Shaping a nanobody against an ABM domain protein

The target is an ABM domain-containing protein from Actinomycetota, and the sequence used here may be a single domain of it. The site is a helical surface and the loop that follows it, with a mixture of hydrophobic and charged side chains.

Target sequence: MLAIARFNVALGNAAHFEAELSVALEALSQCAGFVKGEIGQNLDESSLWTLVTHWENVGSYRRALSNNNVKMNAIPLLAQAIDEPGAYEKPYSE

Starting nanobody: EVQLVESGGGLVQPGGSLRLSCAASGFLFRYFSMGWFRQAPGQEREFVALIKRNDGSTDYEDSAKGRFTISRDNAKNTVYLQMNSLKPEDTGVYFCAASFYLTRSASGTTYWGQGTQVTVSS

Here is the predicted structure of the unmutated complex.
């Protein structure tokens, strides 16, 4: 299971945003069922950032969003994301 | 533990009104989109209304427009559905929904309540 969050970040805020995004990723990384996470800045649009996280399943992702450490250190940042559906899993092939 | 507890359902005559409430706990309510879905016996769960976490913008299924109003109170961690001009076809179990990215289709990331029965009949 894969969660993608994208952000529009003002150029003057990039350093602060990157620091906040790293704190958010660390909080998510401590949750049960977390697999890996990646932070990216768009190569063509430098104000566009992403956080990509991989989870064992939808349940582990959903439980992470109610975790106390995640509530303090990640949710306020993630709420600033572009309002678009960000949760993905492998499509059924059968 | 995430909990969504619906209330305010009941039996009402056609043309009547009901106000549904959903009390939420276990997540930071203000950062989640909230919605209402309904299910008649033998039918799939259908979208009724949602209110987005970011700008508070709302969306309604076509038959609810002008009759239903979704609202939220972040201080009380509660979402409401004011239902006016009720019709027999509005009958069903109404479920509260919460998601970080709630859409008309909902997803596996959606939290659900247990539902409250709404019956519109003479």
């Amino acid at each position: 299971m894969l969660a993608i969050a994208r952000f529009n970040v003002a150029l003057g805020n990039a350093a602060h945003f990157e620091a906040e995004l790293s704190v958010a990723l660390e909080a998510l990384s401590q949750c049960a069922g977390f697999v890996k996470g990646e932070i990216g800045q768009n190569l063509d649009e430098s104000s566009l950032w992403t956080l990509v996280t991989h989870w064992e399943n939808v349940g582990s992702y959903r439980r992470a969003l109610s975790n106390n450490n995640v509530k303090m250190n990640a949710i306020p940042l993630l709420a600033q994301a572009i309002d678009e559906p960000g949760a993905y899993e492998k499509p059924y092939s059968e | 533990e995430v909990q969504l507890v619906e209330s305010g359902g009941g039996l009402v005559q056609p043309g009547g009104s009901l106000r549904l409430s959903c009390a939420a706990s276990g997540f930071l309510f203000r950062y989640f989109s909230m919605g209402w879905f309904r299910q008649a016996p033998g039918q799939e769960r259908e979208f009724v209304a949602l209110i987005k976490r970011n700008d508070g913008s709302t969306d309604y299924e076509d038959s609810a427009k002008g009759r239903f109003t979704i609202s939220r109170d972040n201080a009380k961690n509660t979402v409401y559905l004011q239902m006016n001009s009720l019709k027999p076809e509005d009958t069903g179990v109404y479920f509260c929904a919460a998601s970080f990215y709630l859409t008309r289709s909902a997803s596996g990331t959606t939290y659900w309540g247990q539902g409250t029965q709404v019956t519109v009949s003479s």

All structures and binding outcomes here come from computational prediction, not from measurement. Each round makes a substitution in one of the binder's three binding loops (CDR1, CDR2 and CDR3) and compares the result with the parent, the best design so far.

In round 1, the Y111S variant's affinity probably sinks below the parent's. An aromatic ring in CDR3 gives way to a small polar side chain, but neither design can be placed reliably on the target, so contacts cannot explain the drop. The binder keeps Tyr111.

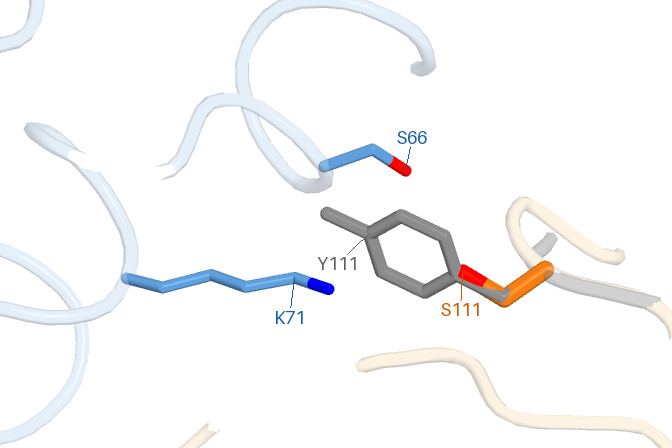
Y111S near target Ser66 and Lys71, with the old binder laid onto the new pose, the old side chain in gray, the new one in orange and target residues in blue. Only one of the repeated predictions is pictured each time, with dashes for its possible hydrogen bonds; the text follows the consensus of the predictions, so the two can differ.

Round 2 tries G108H in CDR3, and this form is predicted to perform worse than the parent. Histidine adds bulk and restricts the backbone, though with both poses uncertain, either cause is a guess. Glycine stays.

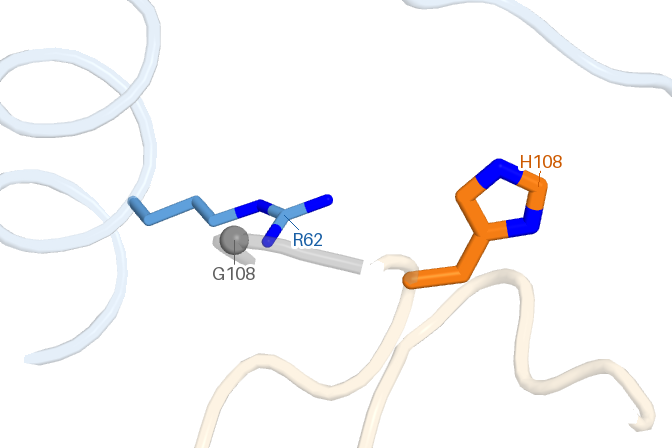
G108H and target Arg62, with the old binder laid onto the new pose.

Round 3 examines L28I, and predicted binding is essentially unaffected. This CDR1 swap only moves the branch point of a hydrophobic side chain. The pose remains unresolved, and the parent is retained.

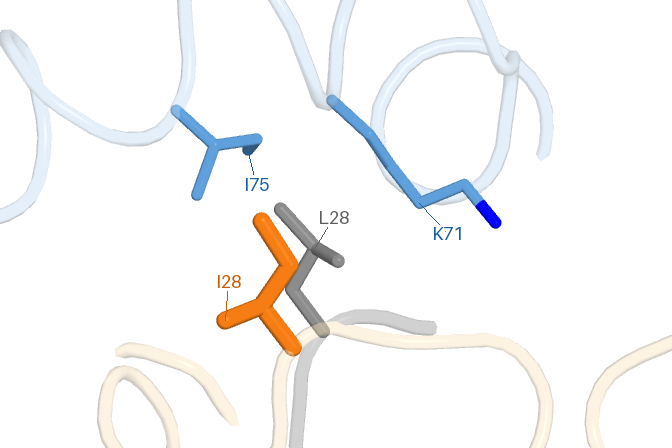
L28I with target Lys71 and Ile75.

With K52R in round 4, affinity will probably stay put. The substitution preserves a positive charge in CDR2, yields no dependable pose and is not carried forward.

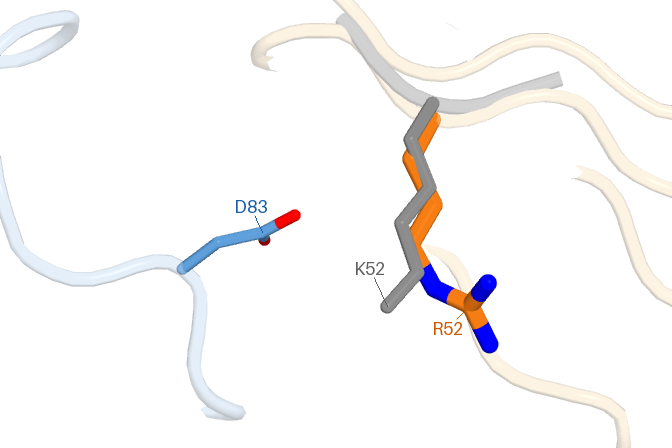
K52R with target Asp83.

In round 5, the N54R variant's affinity probably stays level with the parent's. An extra positive charge in CDR2 does not settle the binder on the target, so the starting design remains the parent.

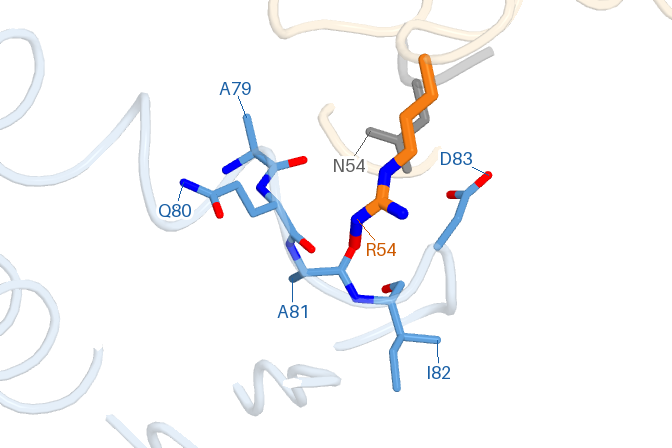
N54R with the target stretch from Ala79 to Asp83.

Round 6 brings A106P, a form predicted to perform far better than the parent. The binder now has a well-defined pose, yet its Pro106 makes no consistent contact with the target. Proline restricts backbone rotation, so it may hold CDR3 in a shape that lets neighboring residues engage. This variant becomes the parent.

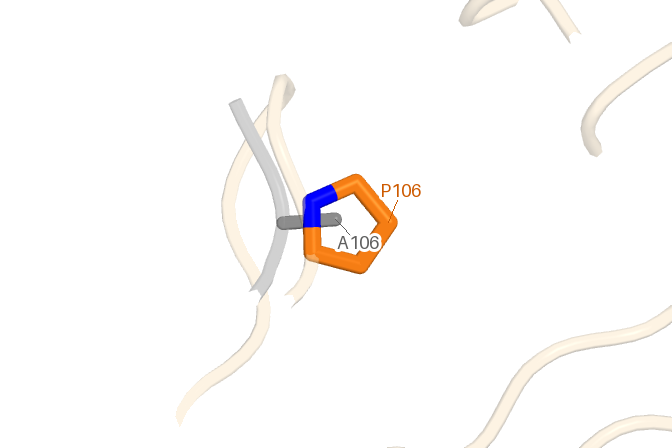
A106P, with no target residue close enough to draw.

Round 7 examines T109D, which greatly diminishes predicted binding. In the parent, Thr109 of CDR3 rests against target Tyr61, and with aspartate the pose becomes uncertain. A carboxylate is costly to remove from water and is probably a poor partner for that ring. Threonine stays.

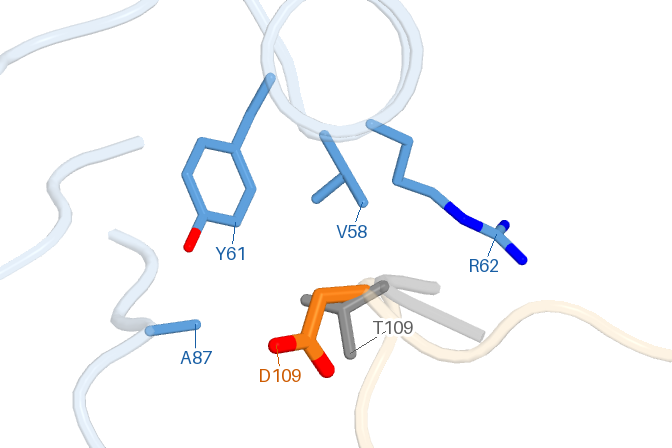
T109D with target Val58, Tyr61, Arg62 and Ala87.

With K52Y in round 8, affinity will probably fall steeply. The binder's Lys52 forms a salt bridge with target Asp83, which neutral tyrosine cannot reproduce, and the variant has no reliable pose. Charge seems to matter here. That fits the level result with arginine, although that test predates a defined pose. Lysine is kept.

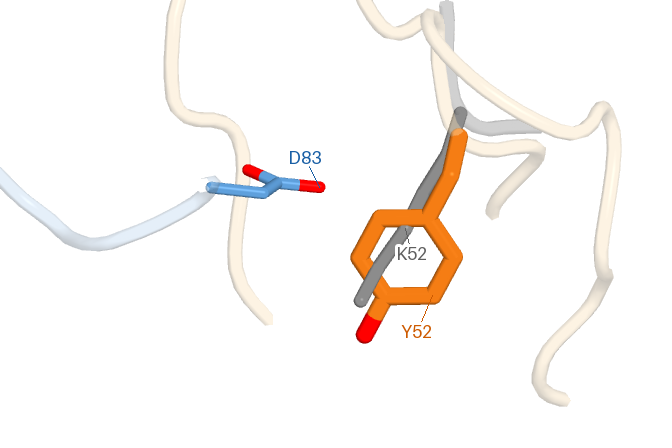
K52Y with target Asp83.

In round 9, the G26I variant's affinity probably sinks far below the parent's. Gly26 in CDR1 only grazes target Ser66 and Lys71, yet isoleucine leaves the binder without a clear placement. A branched side chain may disturb a backbone shape that glycine adopts easily. The parent stands.

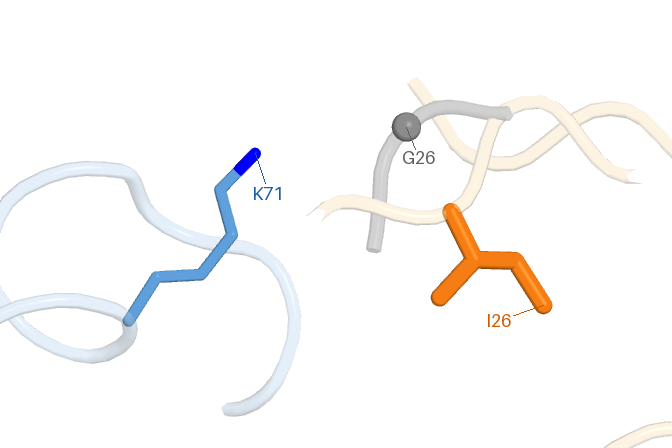
G26I and target Lys71, with the variant laid onto the parent's pose.

Round 10 tries L28A, and this form is predicted to perform better than the parent. The binder's Leu28 lies against target Lys71 and Ile75, while alanine keeps only the Lys71 contact. Meanwhile, binder Phe27 and Tyr111 both come to rest on target Ser66. Trimming the side chain may let these rings settle closer, an opening that the equally bulky isoleucine would not offer. The new parent carries L28A+A106P.

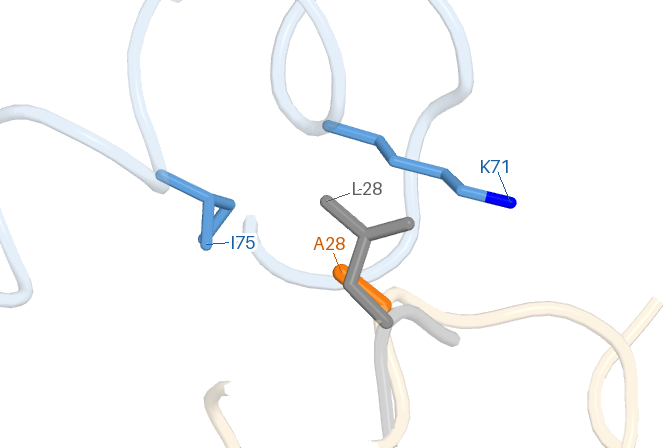
L28A with target Lys71 and Ile75.

Round 11 examines T109S, and predicted binding is sharply diminished. Serine keeps threonine's hydroxyl but lacks its methyl group, and that is enough to make the pose unreliable. The fit against target Tyr61 therefore seems to depend on shape, so charge alone need not explain the aspartate result. The substitution is dropped.

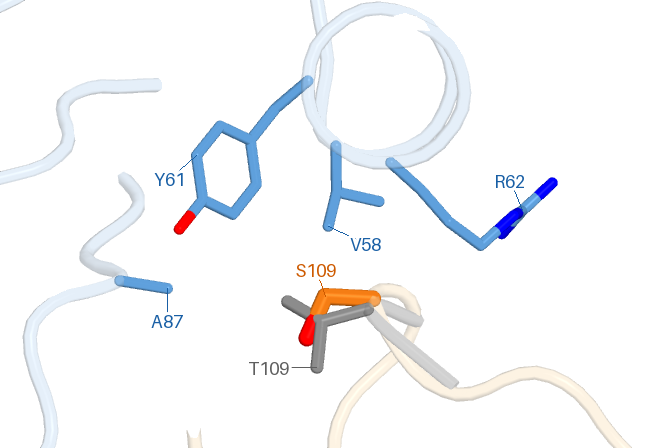
T109S with target Val58, Tyr61, Arg62 and Ala87.

With T110R in round 12, affinity will probably decrease greatly. Thr110 in CDR3 just brushes target Arg62, and the variant cannot be placed with confidence. A long, positive side chain may be crowded or repelled near target Arg62 and Arg63. The parent is unchanged.

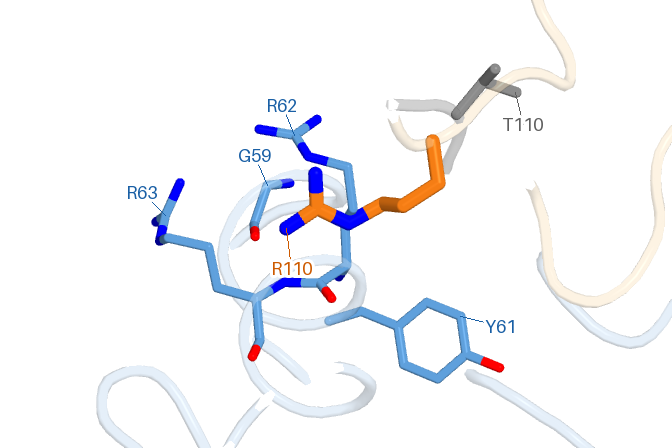
T110R laid onto the parent's pose, with target Gly59, Tyr61, Arg62 and Arg63.

In round 13, the S105T variant's affinity probably drops far below the parent's. Neither residue at this CDR3 position holds a contact with the target, but binder Phe27 and Tyr111 lose their packing against target Ser66, and binder Phe100 loses target Leu65. The added methyl group may reshape the loop and shift the wider interface. Serine stays.

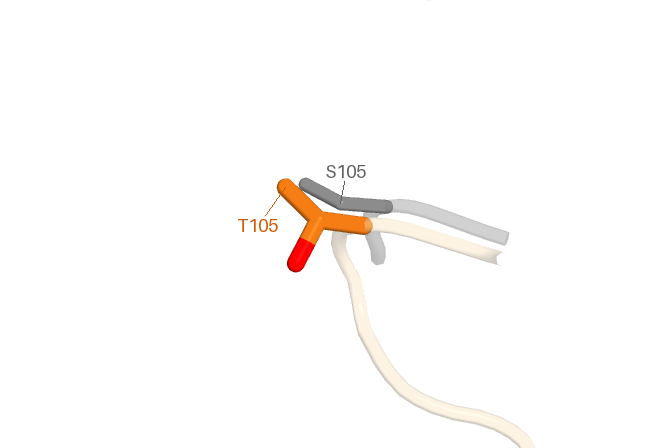
S105T, with no target residue near enough to show.

Round 14 brings G108D, a form expected to perform far worse than the parent. The backbone of binder Gly108 hydrogen bonds to target Arg62. Aspartate might seem a natural partner for arginine, but the pose loses its definition. Since histidine also lowers predicted binding, this position probably needs glycine's small size or flexibility, and glycine is retained.

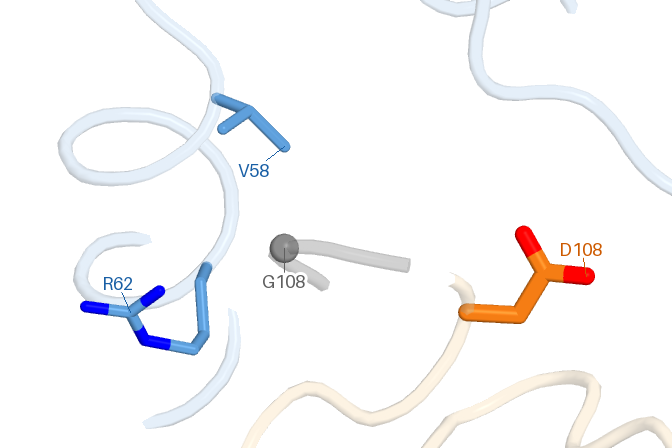
G108D laid onto the parent's pose, with target Val58 and Arg62.

Round 15 examines T109A, which strongly diminishes modelled binding. Alanine removes both branches of the threonine that meets target Tyr61, and no dependable pose remains. Taken with aspartate and serine, this suggests that the contact needs threonine's branched shape. The parent stands.

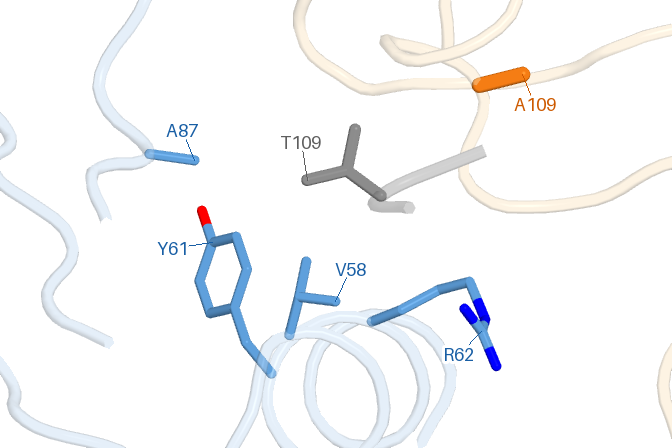
T109A laid onto the parent's pose, with target Val58, Tyr61, Arg62 and Ala87.

With G26Y in round 16, affinity will probably fall a long way. Tyrosine skims target Ser66 just as glycine does, but over in CDR2, Lys52 loses its salt bridge to target Asp83, and binder Asn54 hydrogen bonds to that residue instead. As with isoleucine, replacing glycine may distort CDR1, here perhaps tilting the binder. The variant is set aside.

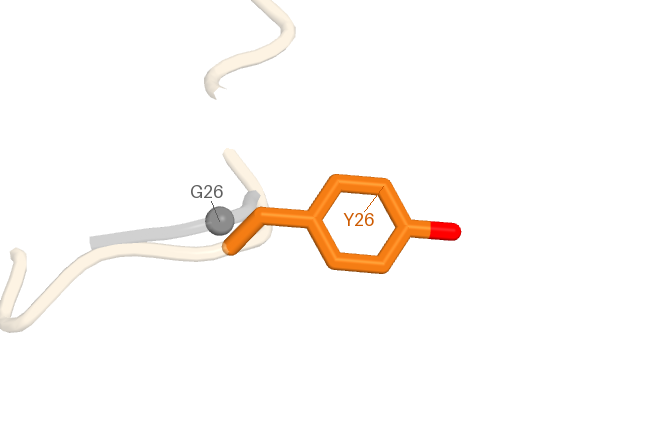
G26Y, with no target residue close enough to draw.

In round 17, the F100D variant's affinity probably sinks far below the parent's. Phe100 in CDR3 nestles against target Leu65, Ile75, Leu78 and Ala79, whereas the aspartate variant has no trustworthy pose. The likely reason is that a small, charged side chain cannot cover this hydrophobic patch as a ring does. Phenylalanine is kept.

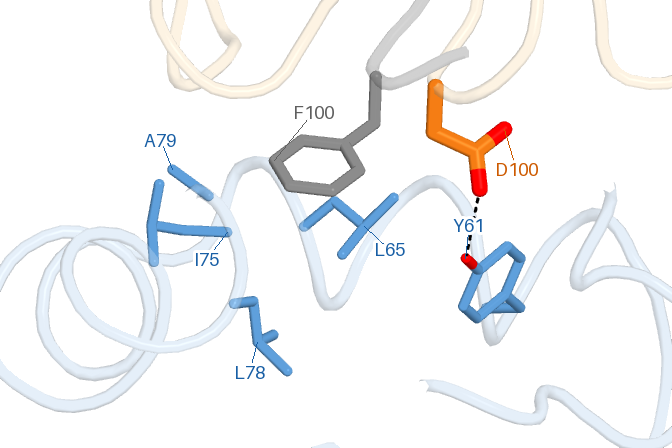
F100D with target Tyr61, Leu65, Ile75, Leu78 and Ala79.

Round 18 tries S33D, and this form is predicted to perform better than the parent. Ser33 in CDR1 has no lasting target contact, and aspartate puts a negative charge close to target Asp83, which would ordinarily be unfavorable. However, binder Arg53 trades a hydrogen bond to the backbone of target Ala79 for a salt bridge with Asp83. The new aspartate may help orient that arginine, with the bridge outweighing the repulsion. The substitution is carried forward.

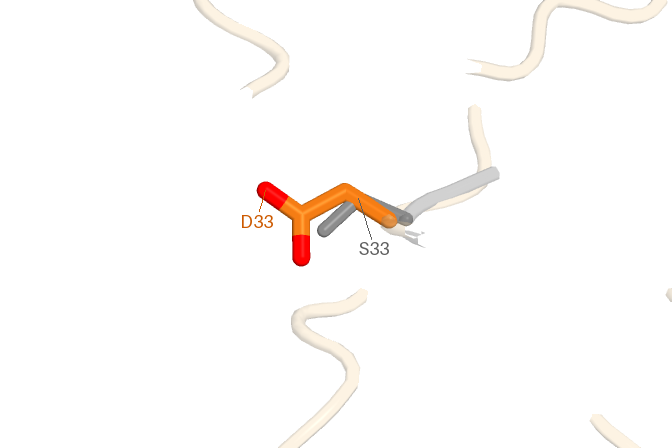
S33D, with no target residue near enough to show.

The best design overall is L28A+S33D+A106P. It has a confidently modelled interface and is predicted to bind far better than the starting nanobody.

Final sequence: EVQLVESGGGLVQPGGSLRLSCAASGFAFRYFDMGWFRQAPGQEREFVALIKRNDGSTDYEDSAKGRFTISRDNAKNTVYLQMNSLKPEDTGVYFCAASFYLTRSPSGTTYWGQGTQVTVSS

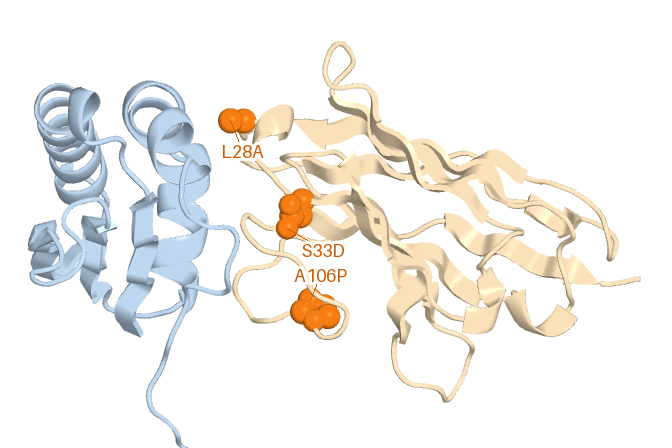
The whole final complex, with the target in pale blue, the binder in pale orange and the side chains that differ from the start as orange spheres.

For this target, the predictions favor aromatic side chains over the hydrophobic helical surface. Binder Phe100 covers target Leu65, Ile75, Leu78 and Ala79. Binder Tyr31 and Phe32 share that surface, and binder Tyr101 lies along the target loop from Asp83 to Pro85, though these three are untested by substitution. Target Asp83 is best met with positive charge, supplied by Lys52 and Arg53 in CDR2. Around target Tyr61, Arg62 and Ser66, the favored binder residues are glycine at 108, threonine at 109 and tyrosine at 111, which both packs and hydrogen bonds.

The predictions also favor binder residues that seem to help their neighbors engage: proline at 106, a small alanine at 28 and aspartate at 33. They argue against adding bulk at binder Gly26, Ser105 or Gly108, placing arginine at 110, removing the charge at 52, or swapping the rings at 100 and 111 for small polar groups. Even a position with little or no target contact can be far from free to change.